# Reshaping a nanobody against a bacterial glutaredoxin

The target was a glutaredoxin family protein from a Planctomycetota bacterium, possibly just one domain of it. The site took in a helix with both acidic and hydrophobic side chains, the loop and strand that follow it, the N-terminus and part of a later helix.

Target sequence: MIPQTVAGVLYSRRGCHLCEQAEDLVAVLMPAVVIRDVDAEPATRMRYGDRVPVLEVDGAVVMEGRFDERALAAWLAVRTTTRG

Starting nanobody: QVQLVESGGGLVQAGGSLRLSCAASGRTSSIRGLGWFRQAPGKEREFVAAIFWRSGNTYYADSVKGRFTISRDNAKNTVYLQMNSLKPEDTAVYYCAALTISYDGGTFTTFYNYWGQGTQVTVSS

A model of the two together, with the target as the first chain:
């Protein structure tokens, strides 16, 4: 597992156990990702509130709900191989 | 302020085992988890393993999966790295690091803020 500097946003909610799993995984694999409270703004609450955790990179949802370490690592590997 | 002290490093033959310890003290309530990193001479520091306080989840670098086990003793604020089936390429200074969370206006940022002094692990062929 190689941490990457890919930036992005993880939408999360306090007290959500799936969100805690996603936060921990992102902290290991993608330390440049920021974690936002999905409920901090009405727009994000409406868009993602029932879907958290939601990982968004470059405006696209990469993963949501139950986060899988192997799947996220595979996504990162494909993304980084296009750089050489 | 958090202080981290590593111990348990040493010289061991390939195939052998070592157990590293990381004792945390100070304002430990801010710690989300502890990670182990290592750095061989002339190389960049690399992630080895992490354990998180609330979830109990553990994570490992691919190079150590199946050989290393990270665990925590809540009563002692201590995290252990059990290293089995050691190889010469595991030779490095092993560092413990504390993962903390910073909150800023609806945004949480996680980062490794506190580092131990390191403990040398040398695996002879």
């Amino acid at each position: 597992m190689i941490p990457q500097t890919v930036a992005g946003v993880l939408y999360s909610r306090r007290g959500c156990h799936l969100c805690e799993q996603a936060e921990d995984l992102v902290a290991v694999l993608m330390p440049a990702v920021v974690i936002r409270d999905v409920d901090a703004e009405p727009a994000t609450r409406m868009r993602y509130g029932d879907r958290v955790p939601v990982l968004e990179v470059d405006g696209a949802v990469v993963m949501e709900g139950r986060f899988d370490e192997r799947a996220l690592a595979a996504w990162l590997a494909v993304r980084t191989t296009t750089r050489g | 302020q958090v202080q981290l002290v590593e111990s348990g490093g040493g010289l061991v033959q390939a195939g052998g085992s070592l157990r590293l310890s990381c004792a945390a003290s100070g304002r430990t309530s801010s710690i989300r988890g502890l990670g182990w990193f290592r750095q061989a001479p002339g190389k960049e520091r690399e992630f080895v393993a992490a354990i998180f306080w609330r979830s109990g989840n553990t994570y490992y670098a691919d190079s150590v999966k199946g050989r290393f086990t990270i665990s925590r003793d809540n009563a002692k604020n201590t995290v252990y790295l059990q290293m089995n089936s050691l190889k010469p390429e595991d030779t490095a200074v092993y560092y413990c690091a504390a993962l903390t969370i910073s909150y800023d206006g609806g945004t949480f940022t996680t980062f490794y803020n506190y580092w131990g002094q390191g403990t040398q692990v040398t695996v002879s062929s």

All structures and outcomes here were computed, not measured. A script chose the swaps, and each mutant was built on the best design so far, the baseline. Numbering runs sequentially along each chain rather than following an antibody scheme. Swapped residues always belong to the nanobody.

## 1. Ser55Thr and Phe111Ile

Ser55 in CDR2 only grazed the target's Asp24, and Phe111 in CDR3 had no steady partner. With both swaps, predicted affinity rose above the starting design's, making this the baseline.

Thr55 hydrogen-bonded to Asp24, while Ile111 settled against the target's Ala27 and Ile35. Either the polar contact or the hydrophobic one could have helped.

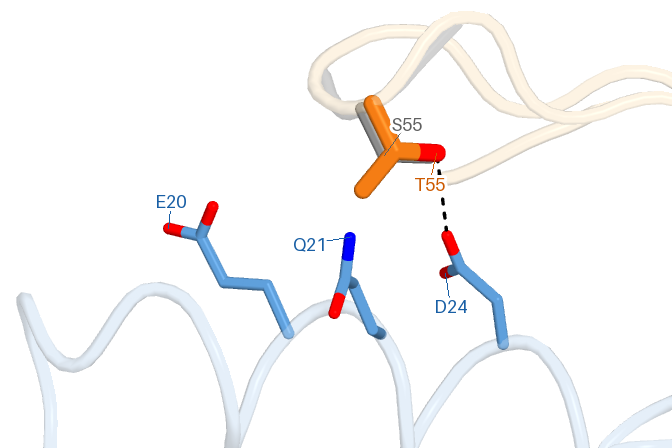
Ser55Thr beside the target's Glu20, Gln21 and Asp24, with the old side chain gray, the new one orange and target residues blue. In every panel, a dashed line is a polar contact in that particular model; only those that persist from model to model count as bonds in the text.

## 2. Phe52Leu

Phe52 in CDR2 lay across Asp24, Ala27 and Val28 of the target helix. Leucine diminished predicted binding, and the baseline stayed.

The mutant had no reliable pose. Leucine is hydrophobic too, so the ring's broad, flat shape probably mattered.

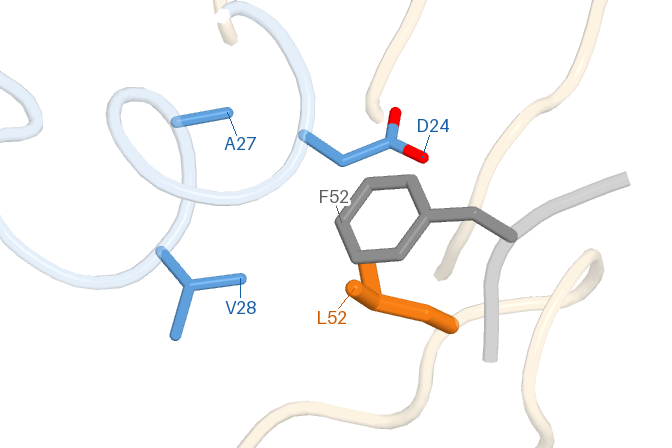
Phe52Leu near the target's Asp24, Ala27 and Val28.

## 3. Asn57His and Phe108Tyr

Asn57 in CDR2 brushed the target's Gln21 and Asp24, and Phe108 in CDR3 leaned on its Arg36. The computed consequence for complex formation was a loss, so neither swap was kept.

His57 hardly reached Asp24, and Tyr108 only skimmed the target's Ile35. Losing the Arg36 packing may have hurt, though the swaps were not tested separately.

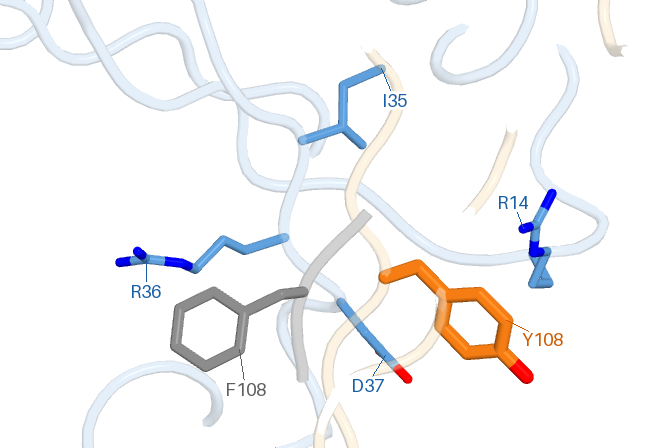
Phe108Tyr among the target's Arg14, Ile35, Arg36 and Asp37.

## 4. Phe52Leu and Tyr59Gln

Phe52 covered the target helix, while Tyr59, also in CDR2, touched the target's Met1, Leu25, Val28 and Glu69. This mutant's modelled grip was far weaker than the baseline's, and it was dropped.

No dependable pose emerged. The setback exceeded that of Phe52Leu alone, suggesting that the tyrosine ring contributed too.

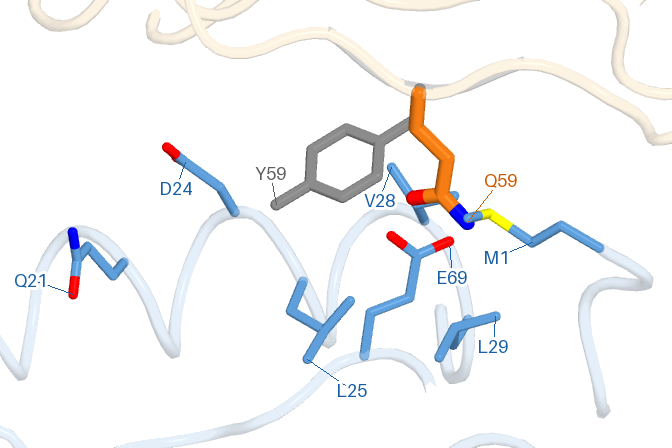
Tyr59Gln, laid onto the earlier design's pose, near the target's Met1, Leu25, Val28 and Glu69.

## 5. Arg54Lys and Thr109Ser

Arg54 in CDR2 rested against the target's Glu20 and formed a salt bridge with it; Thr109 in CDR3 grazed the target's Ile35. Carrying both swaps, the nanobody improved in predicted binding and became the baseline.

Lys54 preserved the packing and salt bridge, and Ser109 still only brushed Ile35. These contacts do not explain the gain.

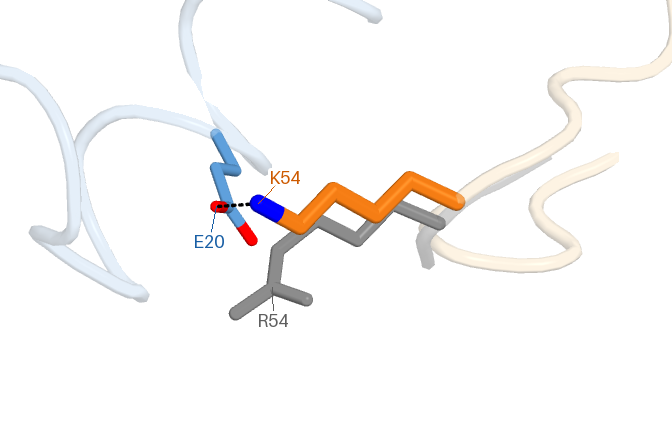
Arg54Lys beside the target's Glu20.

## 6. Arg32His and Phe52His

Arg32 in CDR1 formed salt bridges with the target's Glu23 and Asp24, lay against Glu23 and hydrogen-bonded to the Glu20 backbone. Phe52 covered the same helix. Predicted affinity sank far below the baseline's, and both swaps were discarded.

The pose became uncertain. Histidine is usually neutral and is more polar than phenylalanine, so the pair probably sacrificed both charge pairing and hydrophobic cover.

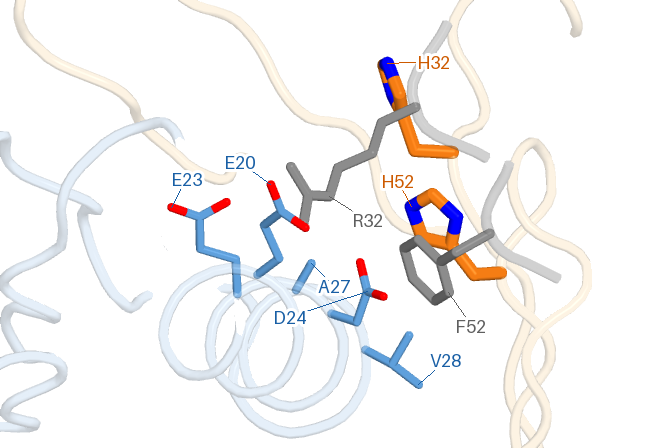
Arg32His and Phe52His by the target's Glu20, Glu23, Asp24, Ala27 and Val28.

## 7. Asn113Tyr

Asn113 in CDR3 had no consistent contact with the target. Tyrosine enhanced predicted binding and joined the baseline.

Tyr113 stacked against the target's Pro31 and hydrogen-bonded to its Ala27 backbone, apparently exploiting a reach that asparagine lacked. The interface also shifted. The nanobody's Leu99 met Val28, Ile101 met Ile35 and Thr107 paired with the Asp37 backbone, while Asn57 and Phe108 lost hydrogen bonds.

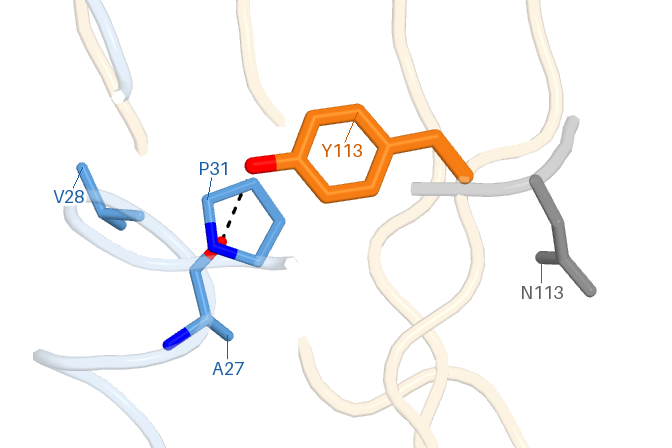
Asn113Tyr near the target's Ala27, Val28 and Pro31, with the old binder laid onto the new pose.

## 8. Ser102Val and Tyr112Glu

Neither of these CDR3 residues touched the target steadily. The pair brought a computed gain in complex formation and was carried forward.

Val102 and Glu112 made no steady contact either. An effect on loop shape is possible, but the contacts offer no explanation.

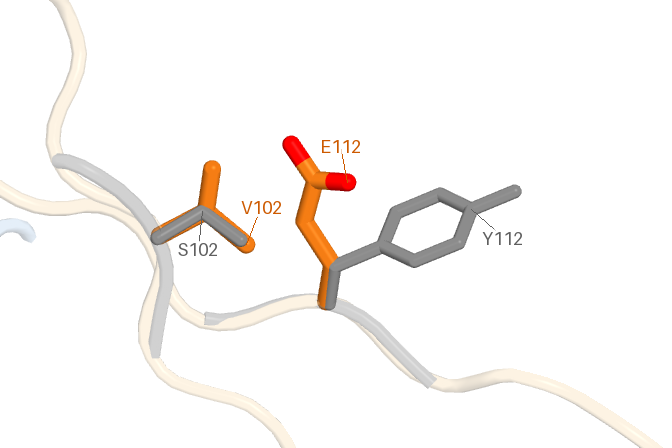
Ser102Val and Tyr112Glu, with no target residue close enough to draw.

## 9. Ala50Met and Phe52Met

Ala50 in CDR2 just reached the target's Val28, beside Phe52's footprint on Asp24, Ala27 and Val28. The modelled association was weaker than the baseline's, so the mutant was set aside.

Met50 pressed against Val28, but Met52 retained only Asp24, and the nanobody's Thr55 lost its hold on Glu20 and Asp24. Flexible chains seemed a poor substitute for the ring.

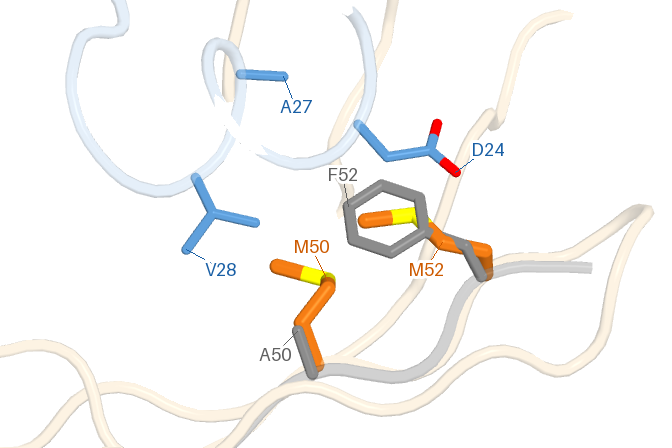
Ala50Met and Phe52Met near the target's Asp24, Ala27 and Val28.

## 10. Arg32His

Arg32 paired with the target's Glu23 and Asp24 and hydrogen-bonded to its Glu20 backbone. Carrying histidine, the nanobody was impaired in predicted binding, and arginine stayed.

His32 managed a hydrogen bond to Asp24, but the salt bridges vanished, and new contacts elsewhere did not compensate. This acidic patch likely prefers a long, positively charged partner.

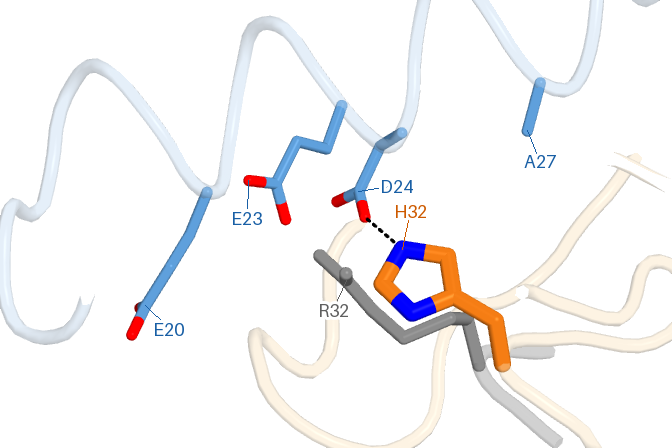
Arg32His facing the target's Glu20, Glu23, Asp24 and Ala27.

## 11. Asn57Gly and Thr107Gly

Asn57 skimmed the target's Gln21 and Asp24. Thr107 in CDR3 touched the target's Ala40 and made a backbone hydrogen bond with its Asp37. Predicted affinity climbed above the baseline's, and both glycines were adopted.

Gly57 had no steady contact, while Gly107 kept the Asp37 bond, which needs no side chain. Glycine's freedom may have eased either loop into place, but the contacts alone cannot account for the gain.

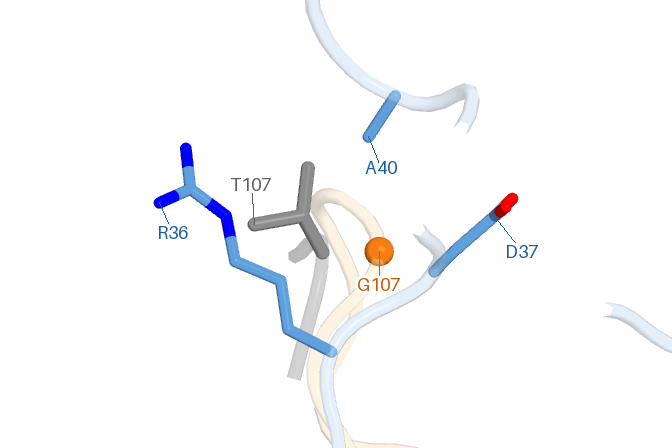
Thr107Gly beside the target's Arg36, Asp37 and Ala40.

## 12. Leu99Phe and Ile111Leu

Leu99 in CDR3 sat against the target's Ala27 and Val28, and Ile111 nestled among its Val26, Ala27, Pro31 and Ile35. Together the swaps reduced predicted binding, leaving the baseline in place.

Phe99 gained no new partners, and Leu111 lost Ile35. Isoleucine's branching may suit this hollow better, although the extra bulk at 99 could also be responsible.

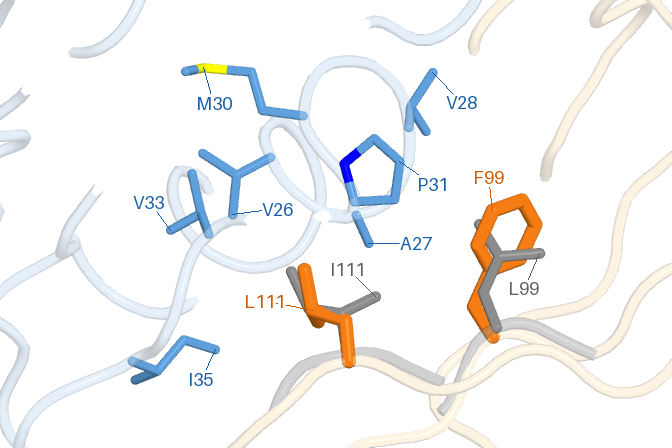
Leu99Phe and Ile111Leu near the target's Val26, Ala27, Val28, Pro31 and Ile35.

## 13. Tyr59Asp and Ile111Phe

Tyr59 lay against the target's Leu25 and Glu69, while Ile111 filled the hollow between helix and strand. The computed result was a large loss in complex formation, and the pair was rejected.

Asp59 gave up the packing and put a negative charge near Glu69, probably causing repulsion. Phe111 kept isoleucine's partners but may have crowded the site, since the nanobody's Phe52 lost Ala27 and its Ile101 lost Ile35.

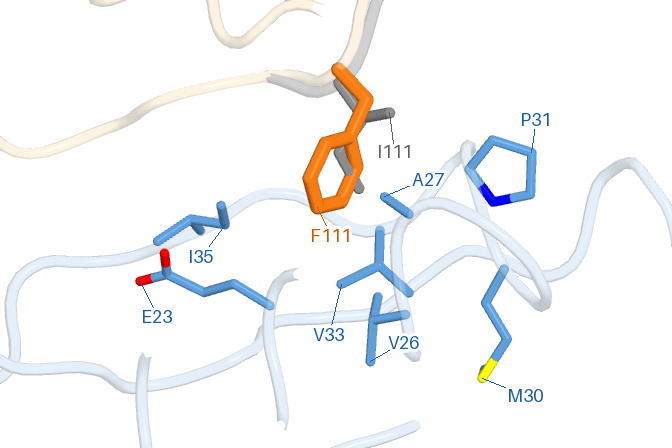
Ile111Phe among the target's Val26, Ala27, Pro31 and Ile35.

## 14. Phe52Glu

Phe52 still spanned the target's Asp24, Ala27 and Val28. With glutamate, the modelled attachment was far weaker than the baseline's, so phenylalanine remained.

No trustworthy pose was found. A carboxylate would cover the hydrophobic residues poorly and would likely repel Asp24.

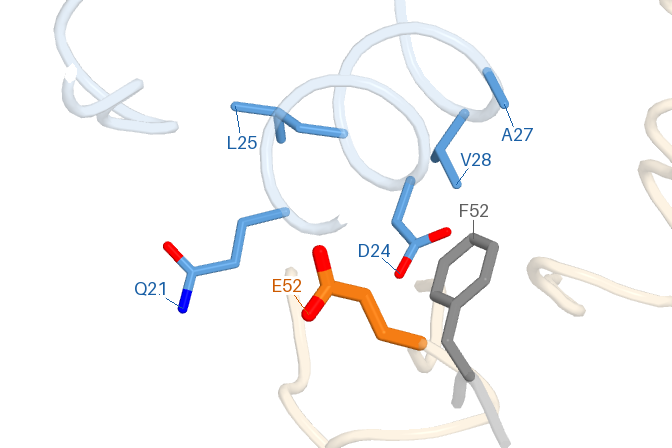
Phe52Glu near the target's Asp24, Ala27 and Val28.

## 15. Ser109Thr and Ile111Pro

Ser109 now shared a backbone hydrogen bond with the target's Ile35, and Ile111 occupied the neighboring hollow. Carrying these swaps, the nanobody was severely impaired in predicted binding, and neither was retained.

Thr109 preserved the backbone bond, but Pro111 merely brushed the target's Val33. Earlier baselines had tolerated threonine, so the vacated hollow and proline's rigid backbone were the likelier causes.

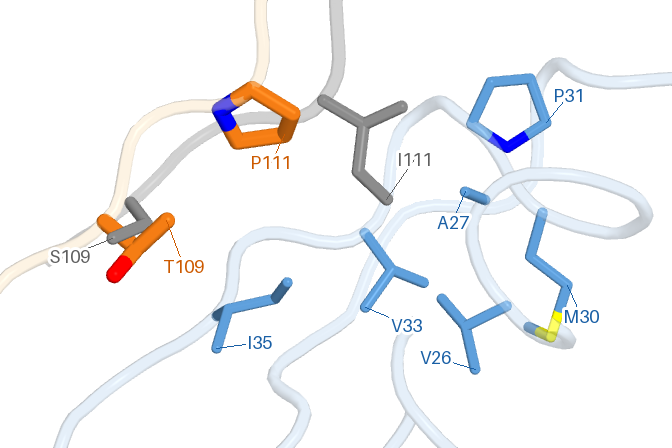
Ser109Thr and Ile111Pro near the target's Val26, Ala27, Pro31, Val33 and Ile35.

## 16. Ile111Lys

Ile111 touched the target's Val26, Ala27, Pro31 and Ile35. With lysine, predicted affinity fell far below the baseline's, and the swap was dropped.

Lys111 hydrogen-bonded to the target backbone at Met30, Pro31 and Val33, but kept only Ile35 as a packing partner. The nanobody's Phe37, Phe52 and Ile101 also lost contacts. The new bonds apparently could not pay for placing a charge in a greasy hollow.

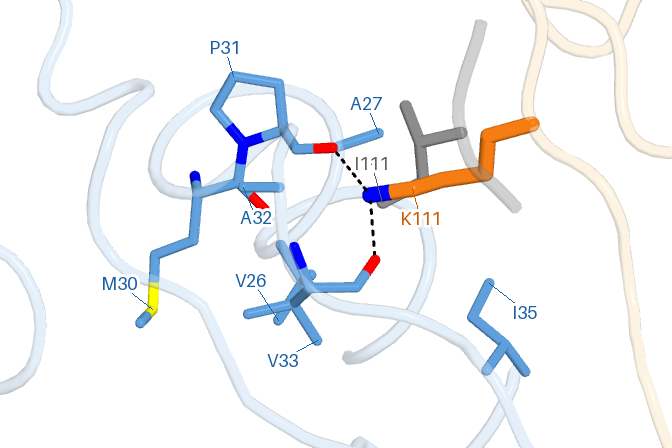
Ile111Lys among the target's Val26, Ala27, Met30, Pro31, Val33 and Ile35.

## 17. Tyr59Arg and Ser109Tyr

Tyr59 rested on the target's Leu25 and Glu69, and Ser109 paired with its Ile35 backbone. Predicted binding was diminished in this mutant, and the baseline held.

Arg59 kept Leu25 and formed a salt bridge with Glu69, while Tyr109 added packing against Ile35. Both looked favorable, but the nanobody's Phe52 lost Ala27, hinting at a disturbed fit.

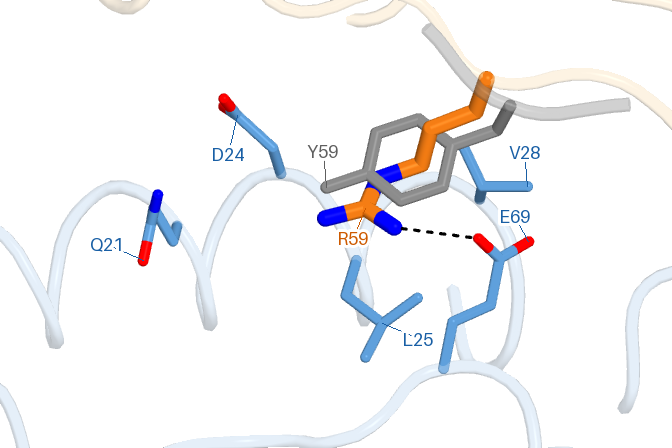
Tyr59Arg near the target's Leu25, Val28 and Glu69.

## What this target wants

The best design was mutant 11, carrying Arg54Lys, Ser55Thr, Asn57Gly, Ser102Val, Thr107Gly, Thr109Ser, Phe111Ile, Tyr112Glu and Asn113Tyr. It had a confidently modelled interface and was predicted to bind far better than the start.

Final nanobody: QVQLVESGGGLVQAGGSLRLSCAASGRTSSIRGLGWFRQAPGKEREFVAAIFWKTGGTYYADSVKGRFTISRDNAKNTVYLQMNSLKPEDTAVYYCAALTIVYDGGGFSTIEYYWGQGTQVTVSS

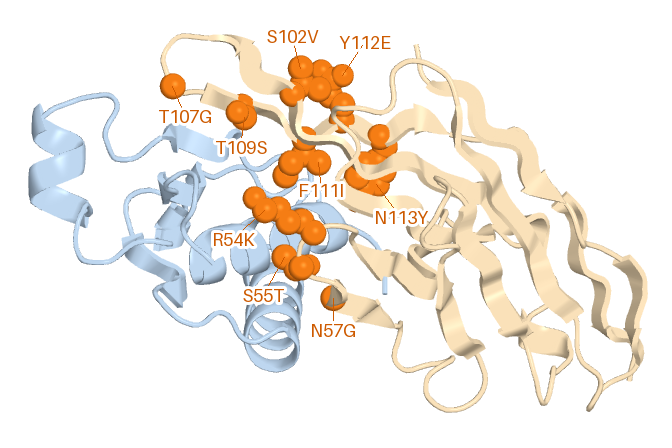
The final complex, with the target pale blue, the nanobody pale orange and side chains that differ from the start as orange spheres.

The predictions favored hydrophobic cover on the target's helix and adjoining hollow. That meant the nanobody's Phe52 over Ala27 and Val28, Ile111 between Val26, Pro31 and Ile35, and Tyr113 against Pro31. Tyr59 on the target's Leu25 also looked worth keeping, though it was only changed in pairs.

For the target's acidic Glu20, Glu23 and Asp24, the favored design offered a positive Arg32 and Lys54, with Thr55 as a hydrogen-bond donor. Along the target's strand, small residues at nanobody positions 107 and 109 sufficed for backbone pairing with Asp37 and Ile35.

The predictions argued against giving up the phenylalanine at 52, the arginine at 32, or the isoleucine at 111, especially for lysine or proline. They also cautioned against acidic side chains facing the target's Asp24 or Glu69. An added hydrogen bond or salt bridge was no guarantee of a predicted gain when hydrophobic packing slipped.